A nanobody against a Bacillota DUF6504 protein

The starting design was a 116-residue nanobody set against the strands and adjoining loops of a DUF6504 domain-containing protein from Bacillota. All structures and binding effects described here came from computation, and none was measured.

Target: MRLVDRPISVAAPGGRPAAFTWRGRTLTVGAVLEVWADTGEWWRGEPEKIFYRLTAAGGLYELYFEPSSAGWHLYKVYD

Starting nanobody: EVQLVESGGGLVQAGGSLGLSCSASGLSSPPTIMGWYRQAPGKQREFVARIYKNGNTNYADTVKGRFTISRDNAKNTVYLQMNSLKPEDTAVYYCSSVGLESGMYWGQGTLVTVSS

The two are predicted to dock like this:
């Protein structure tokens, strides 16, 4: 598992992440395994985040969406 | 088609109370999370409160002790009771839902104006 926490482009028709680009490749999401929310470090002004644990291209990833900015991040890569 | 419809917004004087509700239609099962966000003119949309299907809740620090979120899973409806309202609470309030298969959905918003 590697912590990444970097902005990425995510295609999310209907609000569900369907594909994202990482290391110059577009990865199609297979299944969304889990969804949860977390309030970051609120004392630093970190926005609320909606996390998705999902499969893509035979790998396991965690993305998050920031409702305040409508931005997506790649949070973790599992191998 | 999933639709979220908010109701209950309006004009209220500072110190007053207001109840919001949001009904979700077009869902086959209760969403994992339902919640409320708000956006004041010139500001980013900010988190207010969320409630999980199992009843767990979280609140923004700015509303803790004044606002209460609840949900009715059978009706796919979420509520926000807002007490001790301040002018700073003036915003468009948006209902949200997210589930494993349905993605994240937003309502059209309901305006809450708190006058001094």
């Amino acid at each position: 598992m590697r912590l990444v926490d970097r902005p990425i482009s995510v295609a999310a028709p209907g609000g569900r992440p369907a594909a994202f680009t990482w290391r110059g490749r577009t990865l199609t999401v297979g299944a969304v395994l889990e969804v949860w929310a977390d309030t970051g470090e609120w004392w630093r002004g970190e926005p609320e985040k909606i996390f998705y644990r999902l499969t893509a291209a035979g790998g396991l990833y965690e993305l998050y969406f920031e409702p305040s900015s409508a931005g997506w991040h790649l949070y973790k890569v599992y191998d | 088609e999933v639709q979220l419809v908010e109701s209950g917004g309006g004009l209220v004087q500072a110190g007053g109370s207001l109840g919001l509700s949001c009904s979700a239609s077009g869902l086959s099962s209760p969403p994992t999370i339902m919640g409320w966000y708000r956006q004041a003119p010139g500001k980013q949309r900010e988190f207010v409160a969320r409630i999980y299907k199992n009843g767990n809740t979280n609140y923004a620090d700015t509303v803790k002790g004044r606002f209460t979120i609840s949900r009715d899973n059978a009706k796919n409806t979420v509520y926000l009771q807002m007490n001790s309202l301040k002018p700073e609470d003036t915003a468009v309030y948006y209902c949200s839902s997210v589930g494993l298969e349905s993605g994240m959905y937003w309502g059209q918003g309901t305006l809450v104006t708190v006058s001094s």

With each chain numbered sequentially, CDR3 placed Val98 against target Val35 and Tyr52, Leu100 against Glu34 and Val35, and Met104 against Ile50 and Phe65. In CDR1, Ile33 met target Trp36. In CDR2, Arg50 formed a salt bridge with target Glu48, and the binder's own Tyr52 hydrogen-bonded to the Ala37 backbone. Framework residues Tyr37, Phe47, Asp61 and Trp106 added contacts with target Trp42, Glu48 and Pro67.

The first design combined I33V, Y52L, L100V and M104Y, and its predicted grip loosened. It could not be placed reliably on the target. Each mutation altered a contact residue, shortening two aliphatic side chains, removing a hydroxyl and putting a ring in place of methionine, so none could be singled out.

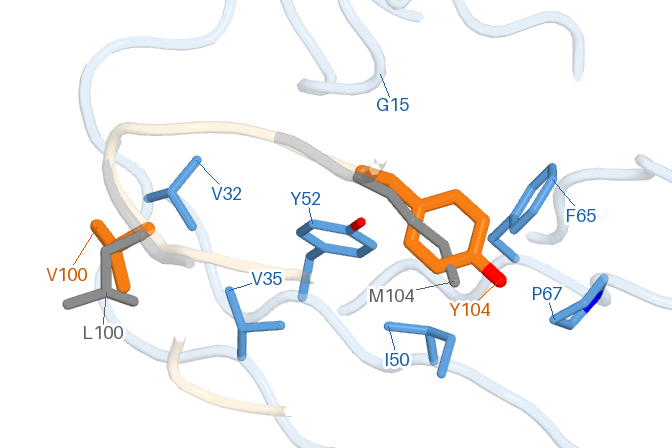
M104Y and L100V near target Val35, Ile50 and Phe65, with old side chains gray, new ones orange and target residues blue. Each close-up shows one of several predicted models, with close polar atoms joined by dashes; the text counts only contacts that most of the models share.

S102P was predicted to lower affinity. Binder Ser102 had only grazed target Gly14, yet the variant had no dependable pose. Proline restricts the backbone and may have disturbed the shape of CDR3.

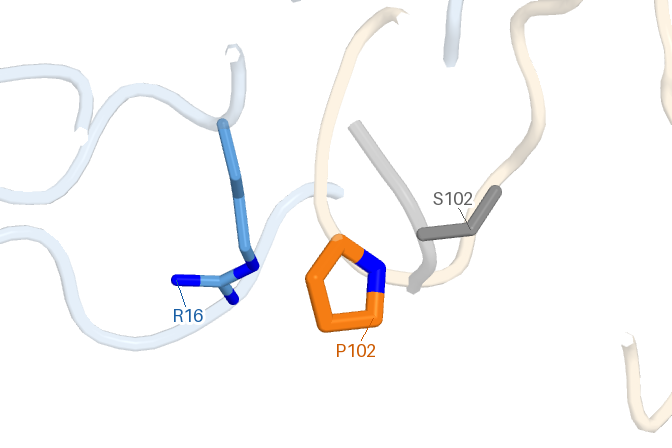
S102P beside target Arg16.

Introducing R50S weakened the modelled hold. The arginine had lain against target Ala37, hydrogen-bonded to Thr39 and paired with Glu48. Serine has neither that reach nor that charge, which probably explains why no convincing complex emerged.

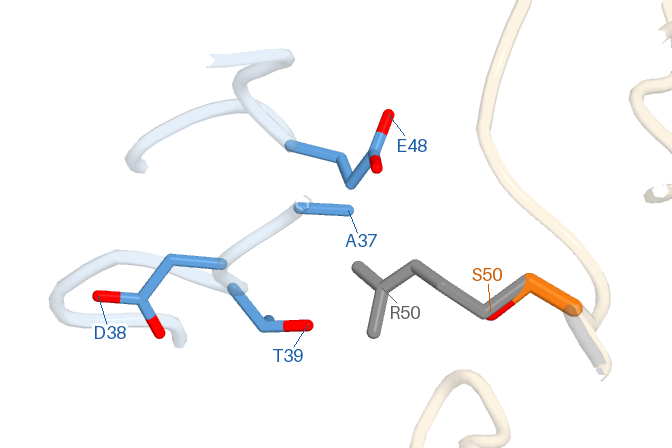
R50S, laid onto the earlier pose, near target Ala37, Thr39 and Glu48.

With M104L the predicted grip tightened, and this became the current lead. Leucine kept the backbone hydrogen bond to target Gly15 and the packing against Ile50 and Phe65, while binder Tyr37 lost its hydrogen bond to Glu48. The contacts did not explain the gain, though leucine may have fitted that hydrophobic patch more snugly.

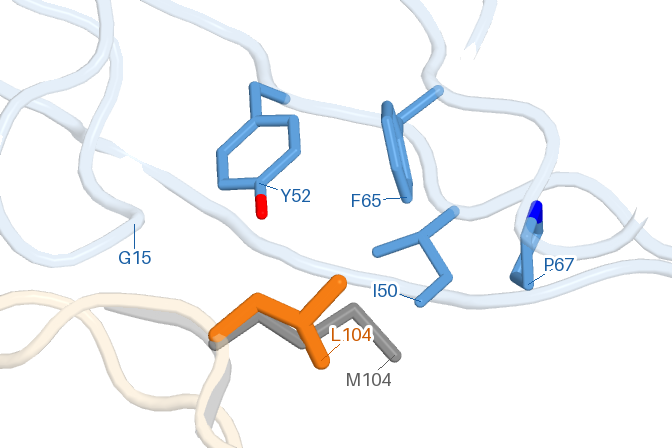
M104L among target Gly15, Ile50 and Phe65.

The combination of S28T, P31A, L100Y and L104M was predicted to lower affinity sharply, and its placement was uncertain. Binder Ser28 and Pro31 had made no stable contact, whereas Leu100 had rested against target Val32, Glu34 and Val35. Tyrosine may have been too bulky there, but the design also undid the favorable leucine at 104.

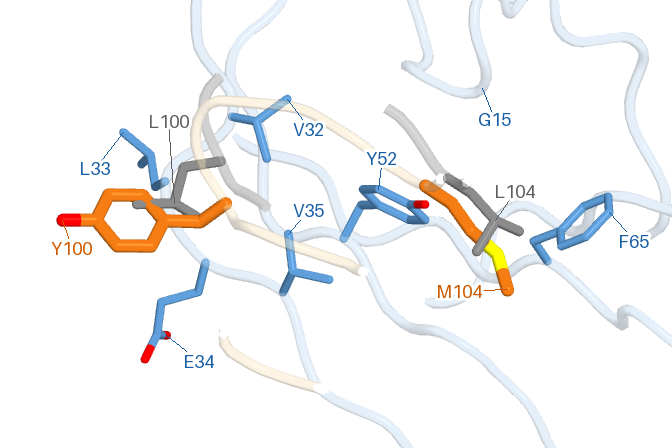
L104M and L100Y near target Val32, Glu34, Val35 and Phe65.

Adding Y52L alone to the current lead greatly weakened its computed hold, leaving no credible pose. The binder's tyrosine had leaned against target Trp36 and hydrogen-bonded to the Ala37 backbone. Leucine may have suited this partly polar spot poorly, although that did not establish that tyrosine was required.

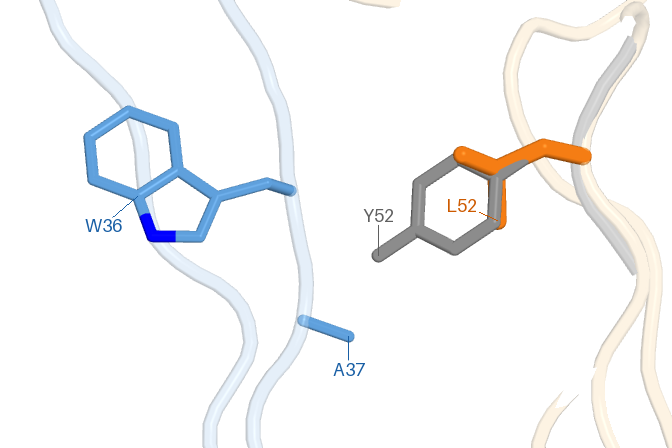
Y52L, laid onto the earlier pose, beside target Trp36 and Ala37.

The predicted grip of the R50M variant was far looser, with no settled orientation. Methionine retains much of arginine's length but cannot supply the salt bridge to target Glu48 or the hydrogen bond to the Ala37 backbone. Together with the serine result, this suggested that the charged tip mattered.

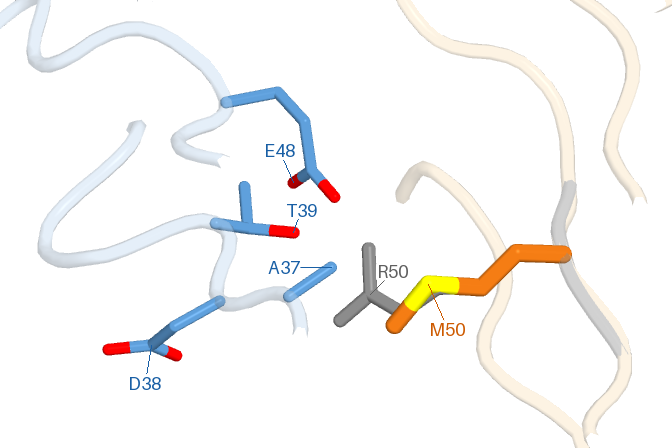
R50M, laid onto the earlier pose, near target Ala37 and Glu48.

A design carrying T32L, I33L, L100Y and L104M came out much lower in predicted affinity and found no reliable position. Binder Thr32 had brushed target Val35, and Ile33 had contacted Trp36. The mutations at 100 and 104 had appeared together before, which made the pair suspect without clearing the CDR1 changes.

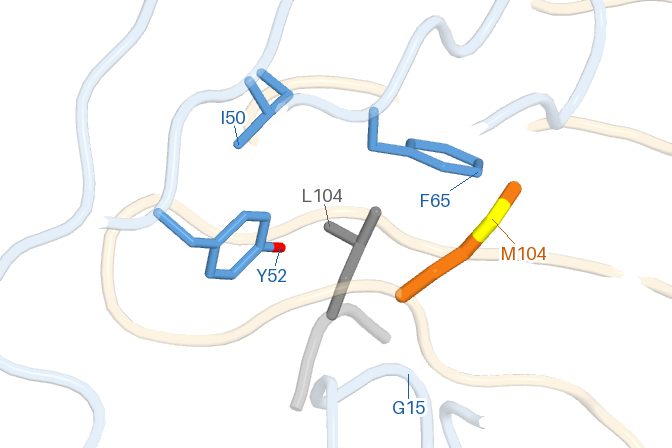
L104M near target Gly15, Ile50 and Phe65.

Bringing in I33P, R50I, G103S and L104V severely loosened the modelled hold, and the pose was unresolved. Losing the binder's arginine could have been enough. The design also put proline at the contact with target Trp36, added a side chain close to Gly14, Gly15 and Arg16, and offered Ile50 and Phe65 a smaller partner.

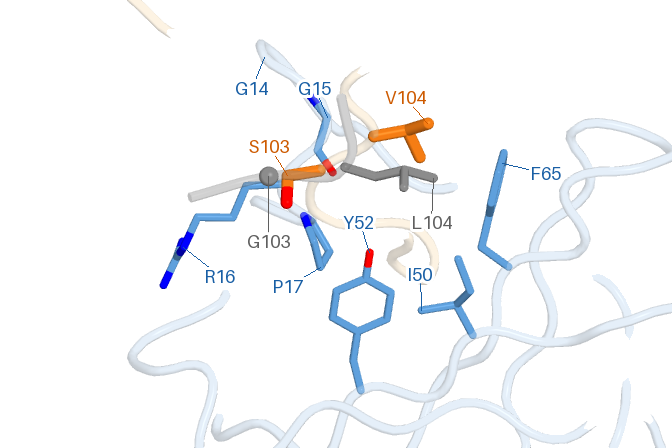
L104V and G103S, laid onto the earlier pose, near target Gly15, Arg16, Ile50 and Phe65.

With T32I, K53S, L100Y and L104M, the predicted grip was again far looser and no trustworthy complex formed. Binder Thr32 and Lys53 had contributed little or no contact. Since methionine at 104 had been compatible with the starting pose, tyrosine at 100 was the likelier problem, though it was never tested alone.

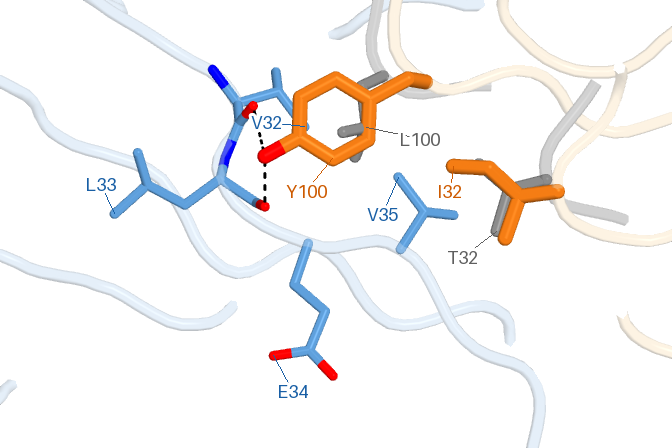
L100Y and T32I beside target Val32, Leu33, Glu34 and Val35.

Y52D, E101S and L104F together were predicted to enhance affinity, and the design became the current lead. Phe104 kept the backbone bond to target Gly15 and the contacts with Ile50 and Phe65, and also reached Pro67, a good partner for an aromatic ring. Ser101, like the glutamate, only skimmed target Arg16. Asp52 made no lasting contact, so the binder's tyrosine was dispensable in this setting. Elsewhere, binder Ile33 gained target Ala37 and the Arg45 backbone bonded to Ser68, while Tyr37 lost touch with Glu48 and Leu100 with Val35. The phenylalanine was a plausible source of the gain, but was not isolated.

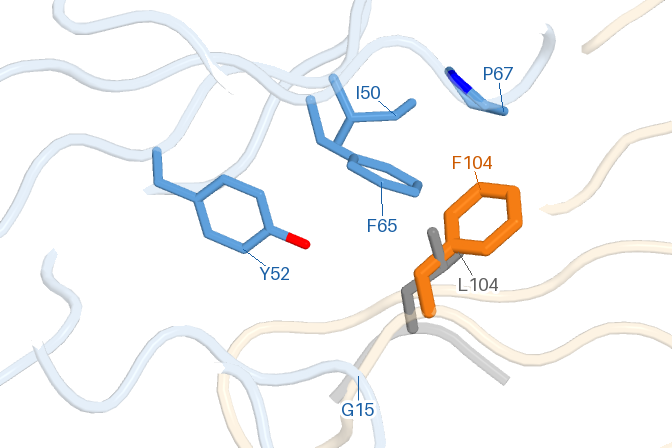
L104F among target Gly15, Ile50, Phe65 and Pro67.

Placing L100I on the current lead left its computed hold about the same, and the mutation was not kept. Isoleucine preserved the backbone hydrogen bond to target Arg16 and the packing against Val32 and Glu34, and added Val35. Either isomer appeared to suit this stretch of strand.

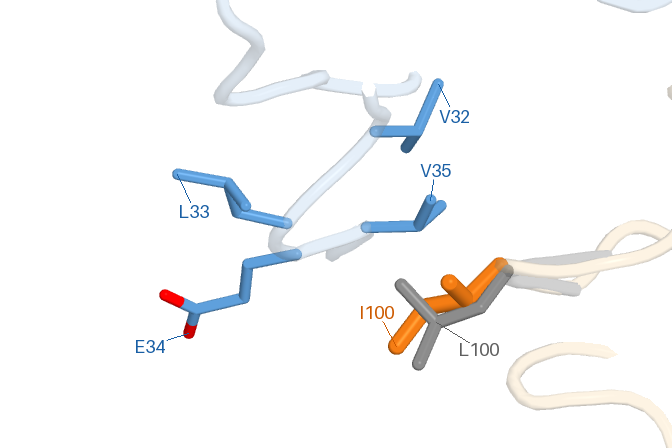
L100I against target Val32, Glu34 and Val35.

The predicted grip tightened with T32Q, N56S, L100I and Y105T, and this design took over as the current lead. The longer Gln32 packed against target Val35, which threonine had only approached, and Ile100 contacted Val32, Leu33 and Glu34. Binder position 56 stayed clear of the target, and Thr105 gave up the tyrosine's hydrogen bond to the Gly14 backbone. Because L100I had been neutral alone, the gain probably involved the other mutations.

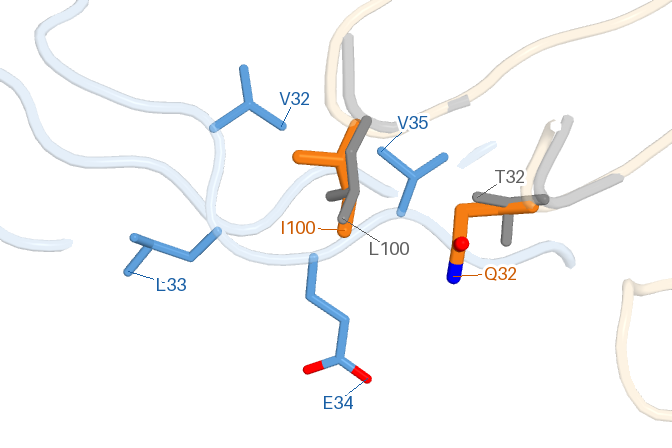
L100I and T32Q along target Val32, Leu33, Glu34 and Val35.

N58D, S102I and G103Y gave a large fall in predicted affinity and no well-defined pose. Binder Asn58 had hydrogen-bonded to target Glu48, which would tend to repel an aspartate. The bulkier residues at 102 and 103 may also have crowded the target loop from Gly14 to Arg16.

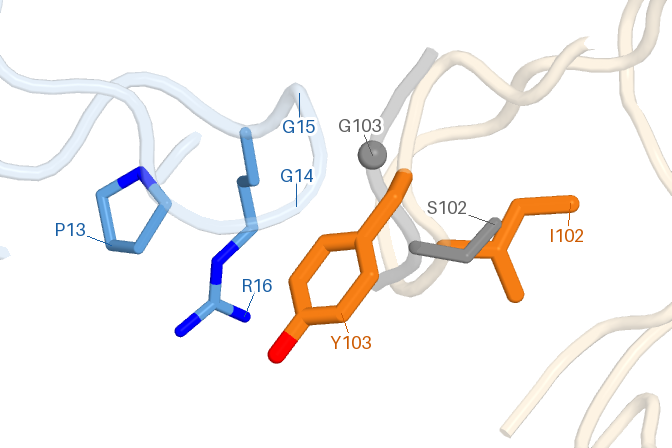
G103Y and S102I beside target Gly14, Gly15 and Arg16.

Applying Q32V, I100L and F104M greatly loosened the modelled hold. Binder Val32 scarcely reached target Val35, and Leu100 lay against Glu34 and Val35 without the backbone bond to Arg16. Binder Gln44 and Arg45 both lost their hydrogen bonds to Ser68. Met104 had the same partners as phenylalanine, so any cost there presumably lay in how well it filled the space.

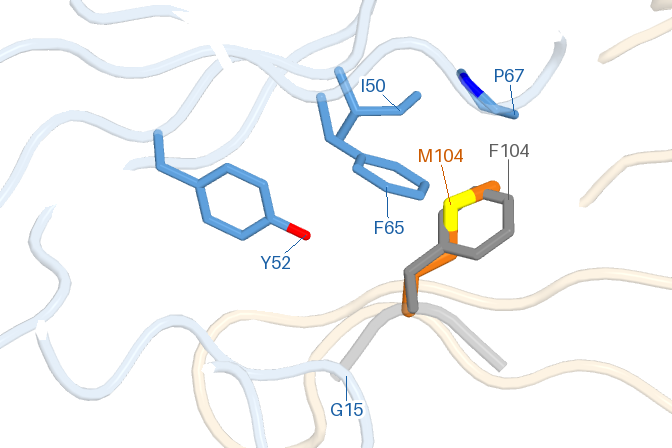
F104M near target Gly15, Ile50, Phe65 and Pro67.

With I33L, N58Y and S102Y, the predicted grip loosened. Binder Leu33 retained target Trp36 and Ala37 but lost Val35 and Ile50, suggesting that isoleucine's branching fitted better. Tyr58 engaged target Thr39 in place of Glu48, and Tyr102 remained marginal at Arg16. Binder Gln44 also lost its bond to Ser68, and Val98 its contact with Ile50. The cost could not be assigned to one mutation.

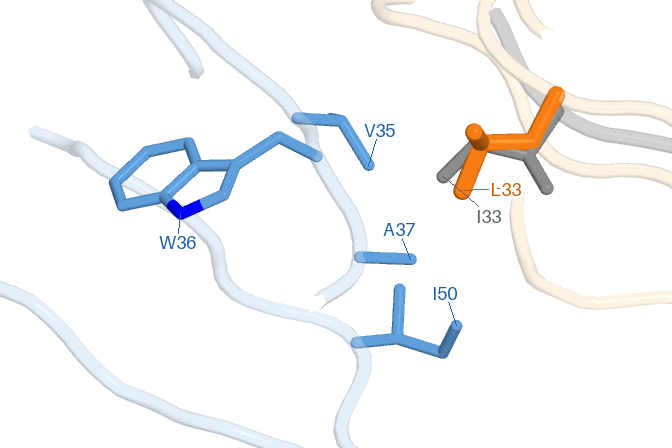
I33L near target Val35, Trp36, Ala37 and Ile50.

The best design overall was therefore the lead that carried T32Q, Y52D, N56S, L100I, E101S, M104F and Y105T relative to the start. Its predicted binding was far better than the starting design's, with moderate confidence in the interface.

Final nanobody: EVQLVESGGGLVQAGGSLGLSCSASGLSSPPQIMGWYRQAPGKQREFVARIDKNGSTNYADTVKGRFTISRDNAKNTVYLQMNSLKPEDTAVYYCSSVGISSGFTWGQGTLVTVSS

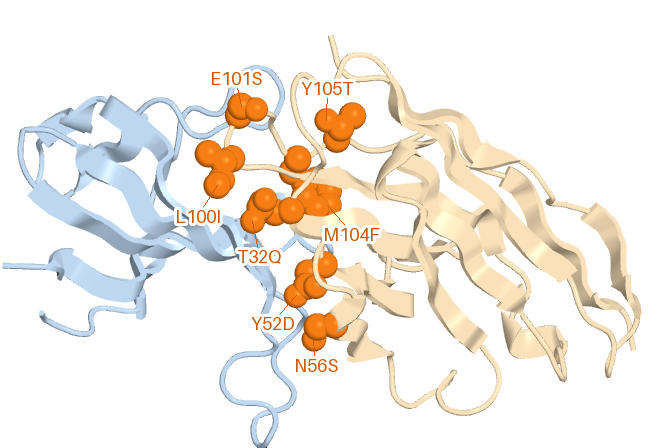
The final complex, with the target pale blue, the binder pale orange and side chains that differ from the start as orange spheres.

The predictions favored a hydrophobic center with polar anchors around it. At binder position 104 they preferred leucine or phenylalanine to methionine, packed against target Ile50 and Phe65 with the backbone bonded to Gly15. Position 100 suited leucine or isoleucine along target Val32 to Val35. Binder Ile33, Val98 and Gln32 covered the neighboring surface around Val35, though glutamine's benefit was never isolated. Arg50, paired with target Glu48, was the clearest polar requirement, supported by Asn58. In the framework, Tyr37 and Trp106 met target Pro67, Phe47 met Glu48, and Gln44 and Arg45 held Ser68.

The single mutations argued against serine or methionine at binder position 50, proline at 102 and leucine at 52, although aspartate at 52 was accepted alongside other changes. Tyrosine at 100, replacements for Gly103 or Ile33, and an acid at 58 also looked best avoided, on the weaker evidence of combined mutations.